Designing an antibody against an ArnR1-like winged helix-turn-helix domain

The surface this antibody covers is mostly one helix of the target, with a tyrosine at one end, a glutamine and a lysine midway, and acidic side chains at the other end. The target is an ArnR1-like winged helix-turn-helix domain-containing protein from a Nitrososphaeria archaeon. Every structure and binding outcome described here is computed, and none is measured.

Target sequence: MGRRGKIEIYMDILESALDGKGATNLSYRASLSYVQFQKSLEKLLDRGLLKIDDKTKLYKTTEHGRKLLKHWKKMERILGA

Starting antibody Fv: VH: QVQLQQPGTELVKPGASVKLSCKASGYTFTKAYFHWVKQRPGQGLEWIGHISHRLALINYNEKFKRMATLTVDKSSSTAYMQLSSLTSEDSAVYYCARLEITDDTYSQYWGQGTSVTVSS VL: EIQMTQTTSSLSASLGDRVTISCRASQDIDNNVNWYQQKPDGTVKLLIYYTNKLQSGVPSRFSGSGSGTDYSLTISNLEQEDIATYFCQQDLSPPFTFGGGTKLEIK

Computed backbone of the complex, before any changes:
């Protein structure tokens, strides 16, 4: 089993949250220990890459997050990952 | 440092509800993760649930889901747990604990506990 | 739900001894285990998190080890103030279950 790097983990969460996800659904999809999941969410919120809708409580990738995810996928394609 | 203030005792009648408070002081609440733990006399620790206001996260142990409700009042830095439909099996000490997790540290601070006695 | 088992409910030792308290998880918890001390007056403190990391202010005579399903807390050079009940807890996934506790007494 290969471990994902921190950046890869962040990109997986951002991709999962493109269409809005509740915290429970997102934690299941992230495949992380709960502590690591909480730390990842904190970082993504701090950096403005992810947001929580006040009414629905859904996590959703922000415009900055979408741009970063797009660049990450382009870089992976170019480097043959 | 972070201090958690819990009331010392609560006396309640069977079938009633109680709202337990856990007030954080001395530090900011920004990454406040509150856990609640039950301990019956002479017995071990039992995890009830946790709440994070910032992450909009609440998880309950299924055993407590029908009777416990966790909330946080950000303005007063106070976590609450409401216990409903109490029976004698709910007589216990209820602890709150606050977690802080950073890249470099993982700290927990525990309250002294509230002793809840359910009797007629 | 992950079960945490401390098969030793009570342990007696002498001052200065090295004591090891064991904890077993019902599944691999990838080192996501914490250890707590509960003094006779009810005070609870975190000692160790993530298997072997000490919380600030915890004496270095406390240490943790293990992997997979098997974990332990070791107290070297046992002191009178170490009379307490010790609990393990998994924090891999909710519910974050505790072991049944091991009460440490001084002979």
């Amino acid at each position: 089993m290969g471990r994902r790097g921190k950046i890869e983990i962040y990109m997986d969460i951002l991709e999962s949250a493109l269409d809005g996800k509740g915290a429970t659904n997102l934690s299941y999809r992230a495949s992380l220990s709960y502590v690591q999941f909480q730390k990842s969410l904190e970082k993504l919120l701090d950096r403005g890459l992810l947001k929580i809708d006040d009414k629905t409580k859904l996590y959703k990738t922000t415009e900055h997050g979408r741009k970063l995810l797009k660049h990450w996928k382009k870089m992976e394609r170019i480097l043959g990952a | 440092q972070v201090q958690l203030q819990q009331p010392g005792t609560e006396l309640v009648k069977p079938g009633a509800s109680v709202k337990l408070s856990c007030k954080a002081s001395g530090y900011t609440f920004t990454k406040a993760y509150f856990h609640w733990v039950k301990q019956r006399p002479g017995q071990g620790l039992e995890w009830i649930g946790h709440i994070s206001h910032r992450l909009a996260l609440i998880n309950y142990n299924e055993k407590f889901k029908r009777m416990a409700t966790l909330t946080v009042d950000k303005s007063s830095s106070t976590a609450y747990m409401q216990l409903s439909s109490l029976t004698s099996e709910d007589s216990a000490v209820y602890y709150c604990a606050r977690l802080e997790i950073t890249d470099d540290t993982y700290s927990q601070y525990w309250g002294q506990g509230t002793s809840v006695t359910v009797s007629s | 739900e992950i079960q945490m088992t401390q098969t030793t409910s009570s342990l007696s030792a002498s001052l200065g001894d090295r004591v090891t308290i064991s904890c077993r998880a019902s599944q691999d918890i990838d080192n996501n285990v914490n250890w707590y001390q509960q003094k006779p007056d009810g005070t609870v403190k975190l000692l160790i998190y993530y298997t072997n990391k000490l919380q600030s202010g915890v004496p270095s005579r406390f240490s943790g080890s293990g992997s997979g399903t098997d974990y332990s807390l070791t107290i070297s050079n046992l002191e009178q103030e170490d009379i307490a009940t010790y609990f393990c807890q998994q924090d891999l996934s909710p519910p974050f279950t505790f072991g049944g506790g091991t009460k440490l007494e001084i002979k």

HC and LC mark the antibody's heavy and light chains, and residues without either prefix belong to the target. Numbering runs sequentially along each chain. Each mutant is made from, and compared with, the baseline, meaning the best design so far.

1. HC R54 in CDR-H2 forms salt bridges with E42 and D46 and rests against L45, while LC L92 in CDR-L3 lies on S33 and shares a backbone hydrogen bond with Y34. What follows from HC R54N with LC L92F? Predicted binding is much weaker, and the antibody can no longer be placed reliably. Losing a positive charge beside the acidic patch is a likely cause, though the two changes are not separated.

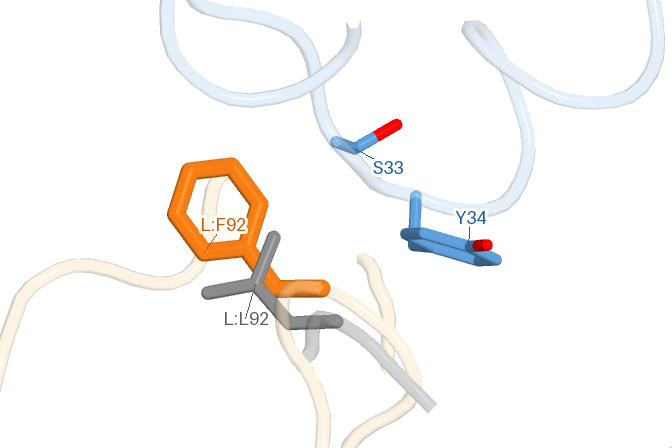
LC L92F is shown near S33 and Y34, with the old side chain gray, the new one orange and target residues blue. Here and below, any dashes link polar atoms that lie close in one sampled model; a bond that most other predictions lack is treated as absent in the text.

2. What happens with HC K31L and LC D91A, when the CDR-H1 lysine pairs with D46 and the CDR-L3 aspartate only grazes Y34 and V35? The mutant has far weaker predicted binding and no dependable pose. Leucine cannot form the salt bridge, which may account for part of the loss.

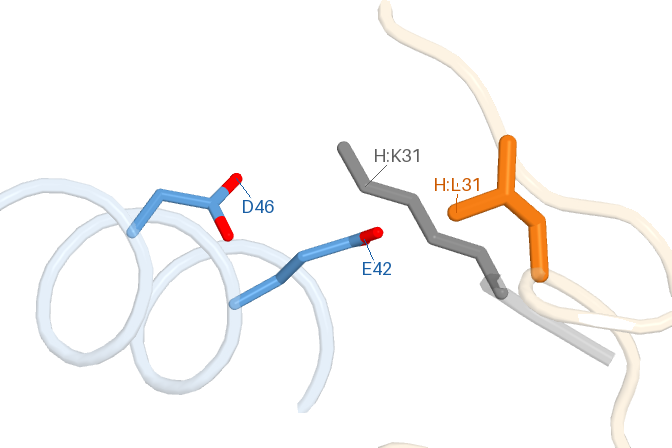
HC K31L is shown with E42 and D46.

3. HC F29 in CDR-H1 has no lasting target contact, whereas LC L92 meets S33 and Y34. How do HC F29Y and LC L92Y fare? Predicted binding is about the same, so neither is kept. HC Y29 remains uninvolved, and LC Y92 reproduces the leucine's contacts. A bond between backbones needs no particular side chain, which may explain the tolerance.

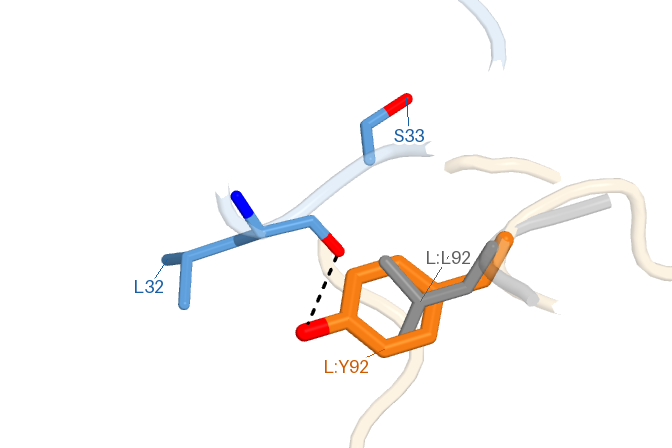
LC L92Y appears beside L32 and S33.

4. HC Y33 in CDR-H1 leans on Q38, and LC D30 in CDR-L1 makes no consistent contact. What do HC Y33L and LC D30V do? They weaken predicted binding and leave the pose uncertain. Leucine may be a poor neighbor for the polar amide of Q38, but an indirect effect of the LC change is also possible.

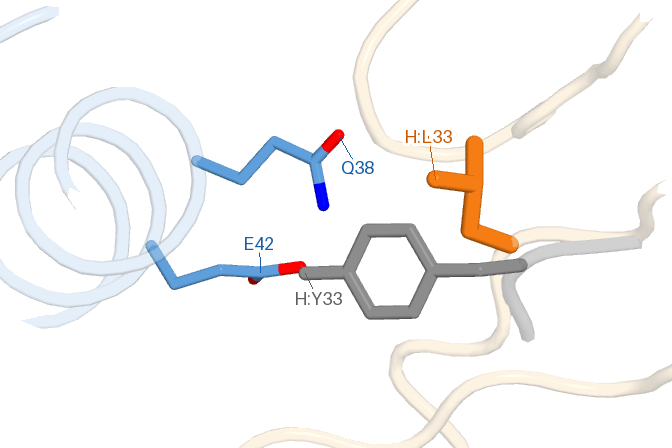
HC Y33L is drawn with Q38 and E42.

5. What if HC Y33F alters the ring against Q38 while LC F96Q replaces the CDR-L3 ring against Y34? Predicted binding comes out weaker, with no trustworthy structure to inspect. Lost aromatic packing on Y34 is a plausible reason, although removing the HC tyrosine's hydroxyl could contribute.

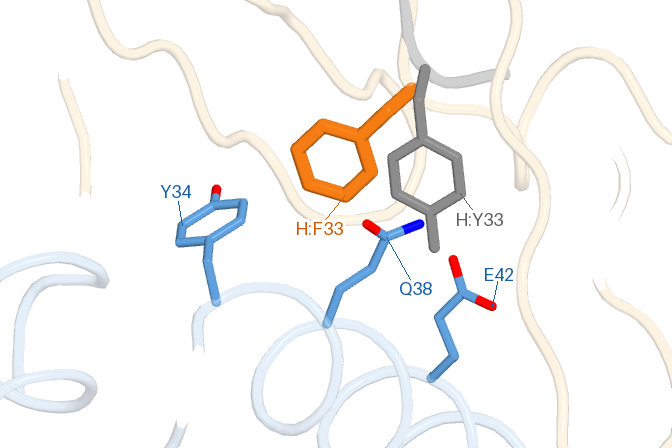
HC Y33F is shown with Y34, Q38 and E42.

6. With HC Y33 against Q38 and HC I101 of CDR-H3 against K39, what comes of HC Y33N plus HC I101L? Predicted binding is stronger, and this mutant becomes the baseline. HC N33 hydrogen-bonds to Q38, and HC L101 contacts both Q38 and K39. HC L57 also reaches Q38, while HC H50 loses its packing with Y34. A smaller polar residue and a differently branched hydrophobic one seem to fit better around Q38, but neither can be credited alone.

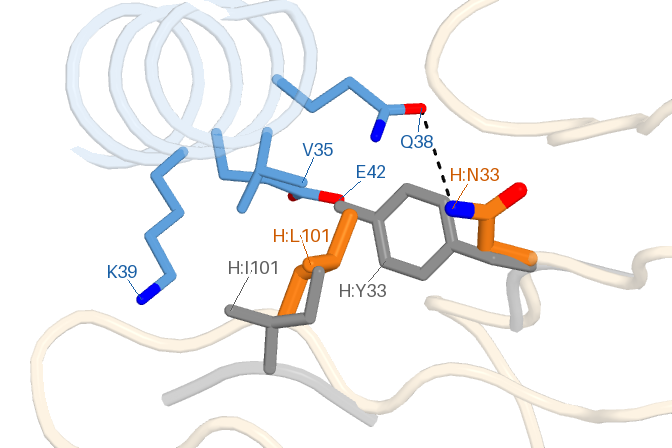
HC I101L and HC Y33N appear with V35, Q38, K39 and E42.

7. In this baseline, HC N33 bonds to Q38 and LC D91 sits against V35. How does HC N33L with LC D91N compare? Its predicted binding is weaker. HC L33 only brushes Q38, and LC N91 scarcely meets Y34 and V35. Packing appears between HC H50 and Y34 and between HC A56 and I52, but disappears between HC K31 and E42 and between HC L57 and Q38. A nonpolar side chain beside Q38 may be to blame, as may the looser contact with V35.

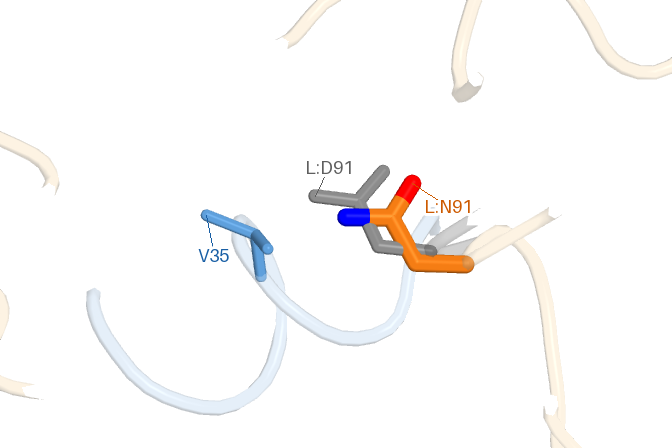
LC D91N is shown beside V35.

8. HC H50 in CDR-H2 now just skims Y34 and Q38, and LC F96 rests on Y34. What is the effect of HC H50R with LC F96W? Predicted binding becomes far weaker, and no reliable pose emerges. Both replacements are larger, so crowding around Y34 is a reasonable guess, as is an unpaired arginine charge.

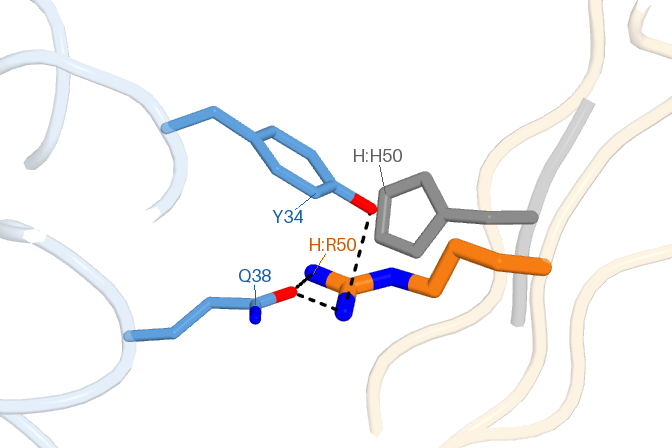
HC H50R is drawn with Y34 and Q38.

9. What does LC L92W do alone, replacing the leucine that lies on S33 and bonds through its backbone to Y34? Predicted binding is essentially unchanged, and the baseline stays. Tryptophan preserves those contacts and extends to L32. Extra surface against this target loop apparently adds little.

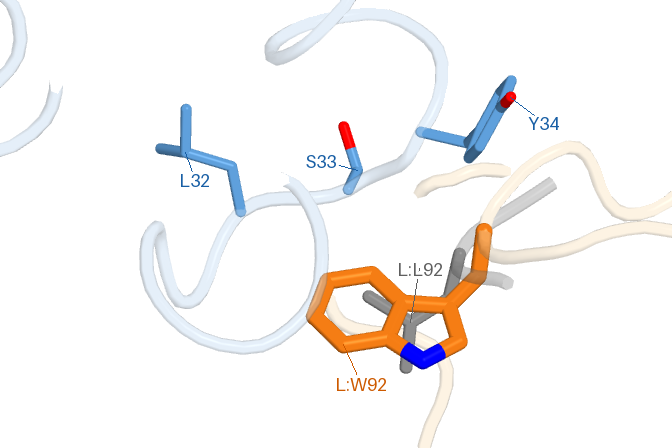
LC L92W appears with L32, S33 and Y34.

10. HC N33 bonds to Q38, and LC L92 contacts S33 and Y34. Where does HC N33L with LC L92I lead? It leads to weaker predicted binding. LC I92 retains the old contacts, but HC L33 hardly reaches Q38, and again HC H50 settles on Y34 and HC A56 on I52. Leucine at HC 33 is the likelier culprit, since every mutant carrying it has lost ground, although always alongside another change.

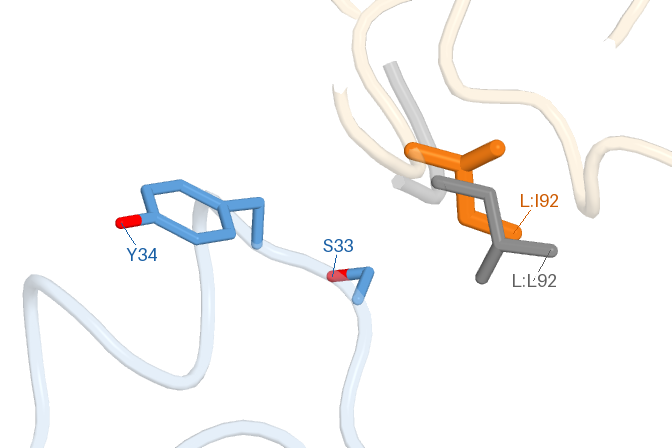
LC L92I is shown with S33 and Y34.

11. What results from HC L101K and LC L92T, when the first leucine covers Q38 and K39 and the second meets S33 and Y34? Binding is predicted to be much weaker, and the arrangement of the complex is uncertain. The new lysine may be repelled by K39 while also giving up hydrophobic packing. The threonine's share is unknown.

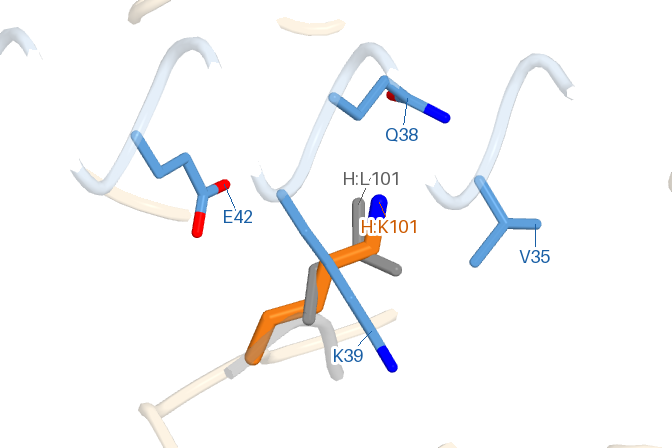
HC L101K is drawn with V35, Q38, K39 and E42.

12. HC L57 in CDR-H2 nestles against A23, Y34 and Q38, while LC Y50 in CDR-L2 has only a glancing contact with R3. How do HC L57F and LC Y50F turn out? Together they give weaker predicted binding. HC F57 keeps A23 but trades Y34 and Q38 for L41 and Y59, and HC H50 regains Y34. LC F50 remains marginal at R3, so a poorer fit of the bulky HC ring seems the better explanation.

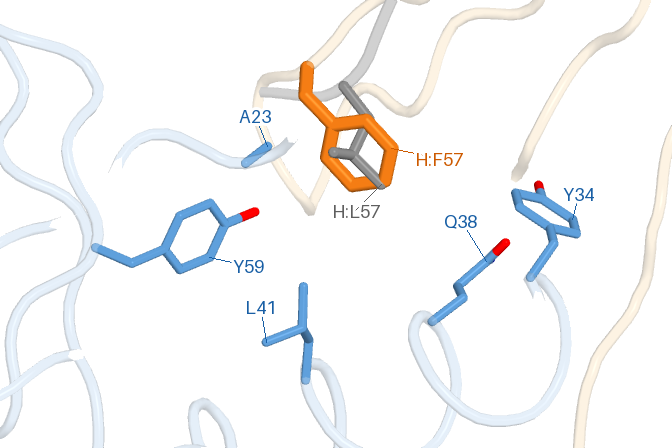
HC L57F appears among A23, Y34, Q38, L41 and Y59.

13. Next to HC L57, which contacts A23, Y34 and Q38, HC A56 scarcely reaches A23, K57 and Y59. What about HC A56L with HC L57I? Predicted binding grows stronger, and both changes enter the baseline. HC L56 lies against D54 and K57, while HC I57 holds A23 and Y34 but releases Q38. HC S52 gains a hydrogen bond to Q38, HC H50 packs against Y34 and HC L101 reaches E42, though LC D91 loses its packing with V35. The longer side chain at HC 56 may fill unused space while isoleucine lets the loop resettle, but their effects cannot be separated.

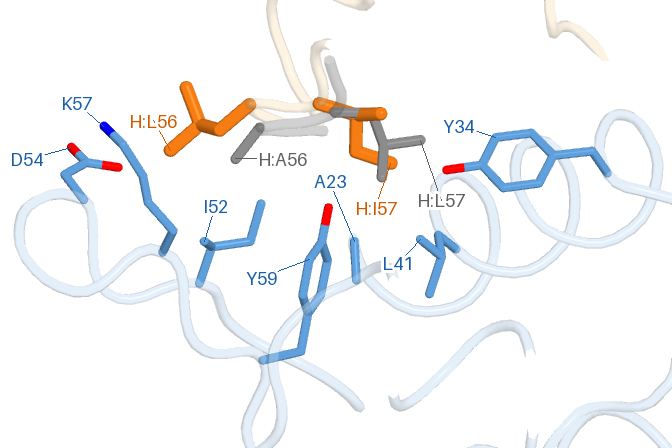
HC L57I and HC A56L are shown with A23, Y34, L41, I52, D54, K57 and Y59.

14. HC N33 only grazes Q38 in the new baseline. What does HC N33S do by itself? The result is stronger predicted binding, and serine is carried forward. Its own contact with Q38 is just as faint, so that does not explain the gain. Elsewhere, LC N32 now meets S33, and the backbone of LC D91 hydrogen-bonds to that of Y34. The smaller residue perhaps allows the LC to seat better.

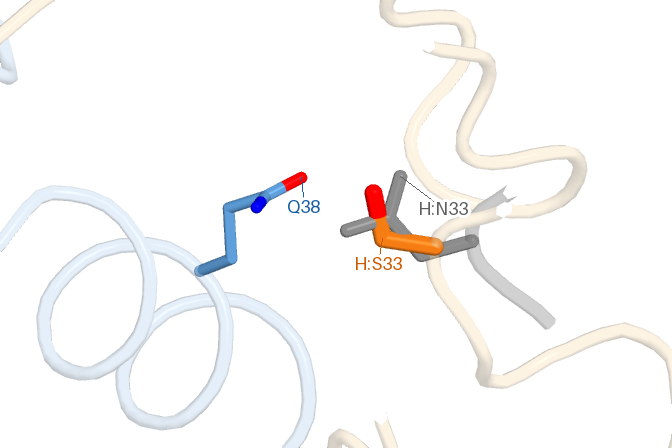
HC N33S is drawn beside Q38.

15. HC L56 rests on D54 and K57, and HC N59, also in CDR-H2, lightly touches Y34. How does the design respond to HC L56N with HC N59F? Predicted binding is far weaker. HC N56 leaves D54 and merely brushes K57, while HC F59 still makes little contact with Y34. HC L101 loses its packing with K39 and LC D91 its backbone bond to Y34, although LC D91 picks up V35 and LC L92 picks up S33. Lost leucine packing at HC 56 probably matters, but the added ring could also disturb the fit.

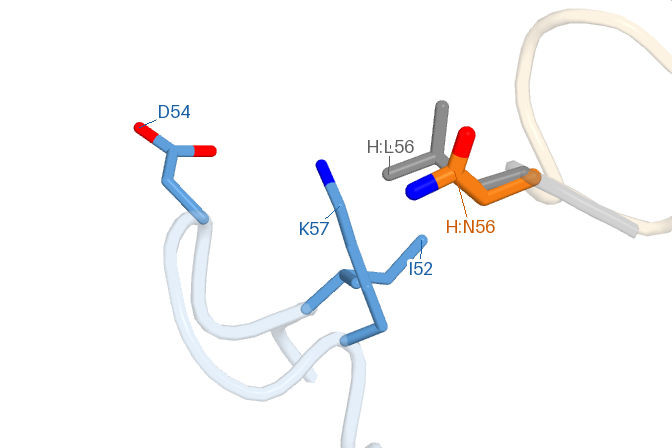
HC L56N appears with I52, D54 and K57.

The best design overall is mutant 14, which differs from the start by HC Y33S, HC A56L, HC L57I and HC I101L. Its predicted binding is far stronger than that of the starting antibody, and its interface is modelled with confidence.

Final sequence: VH: QVQLQQPGTELVKPGASVKLSCKASGYTFTKASFHWVKQRPGQGLEWIGHISHRLLIINYNEKFKRMATLTVDKSSSTAYMQLSSLTSEDSAVYYCARLELTDDTYSQYWGQGTSVTVSS VL: EIQMTQTTSSLSASLGDRVTISCRASQDIDNNVNWYQQKPDGTVKLLIYYTNKLQSGVPSRFSGSGSGTDYSLTISNLEQEDIATYFCQQDLSPPFTFGGGTKLEIK

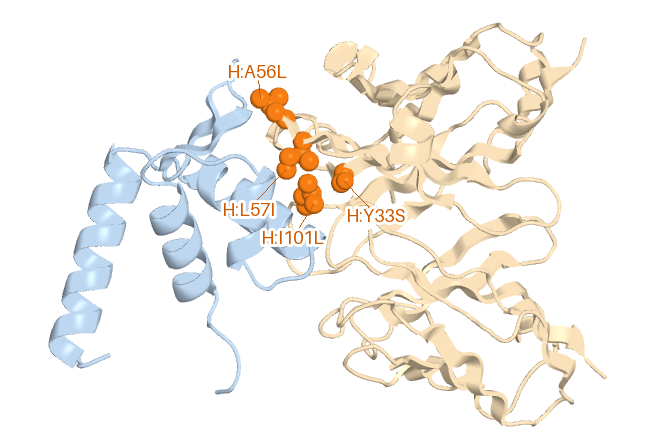
The whole final complex shows the target in pale blue, the antibody in pale orange and the side chains that differ from the start as orange spheres.

The predictions favor a binder that matches the target's charges: positive HC K31 and HC R54 at the acidic patch of E42 and D46, and negative HC D103 and HC D104 at K39 and K6, respectively, although those aspartates were never varied. They also favor aliphatic packing, with HC L55 and HC L101 along the helix, HC L56 on D54 and K57, and HC I57 on A23. Near Q38, small polar residues suit the models, with HC S52 supplying a hydrogen bond and HC S33 apparently leaving room. Y34 is held by HC H50, LC P94, LC F96 and the backbone of LC D91, and V35 by HC L99 and HC Y106. LC 92 accepts tyrosine or tryptophan without predicted benefit.

With the caution that these changes came in pairs, the predictions argue against removing the positive charges at the acidic patch, placing lysine opposite K39, or replacing the rings around Y34. They likewise disfavor leucine at HC 33, asparagine at HC 56 and phenylalanine at HC 57.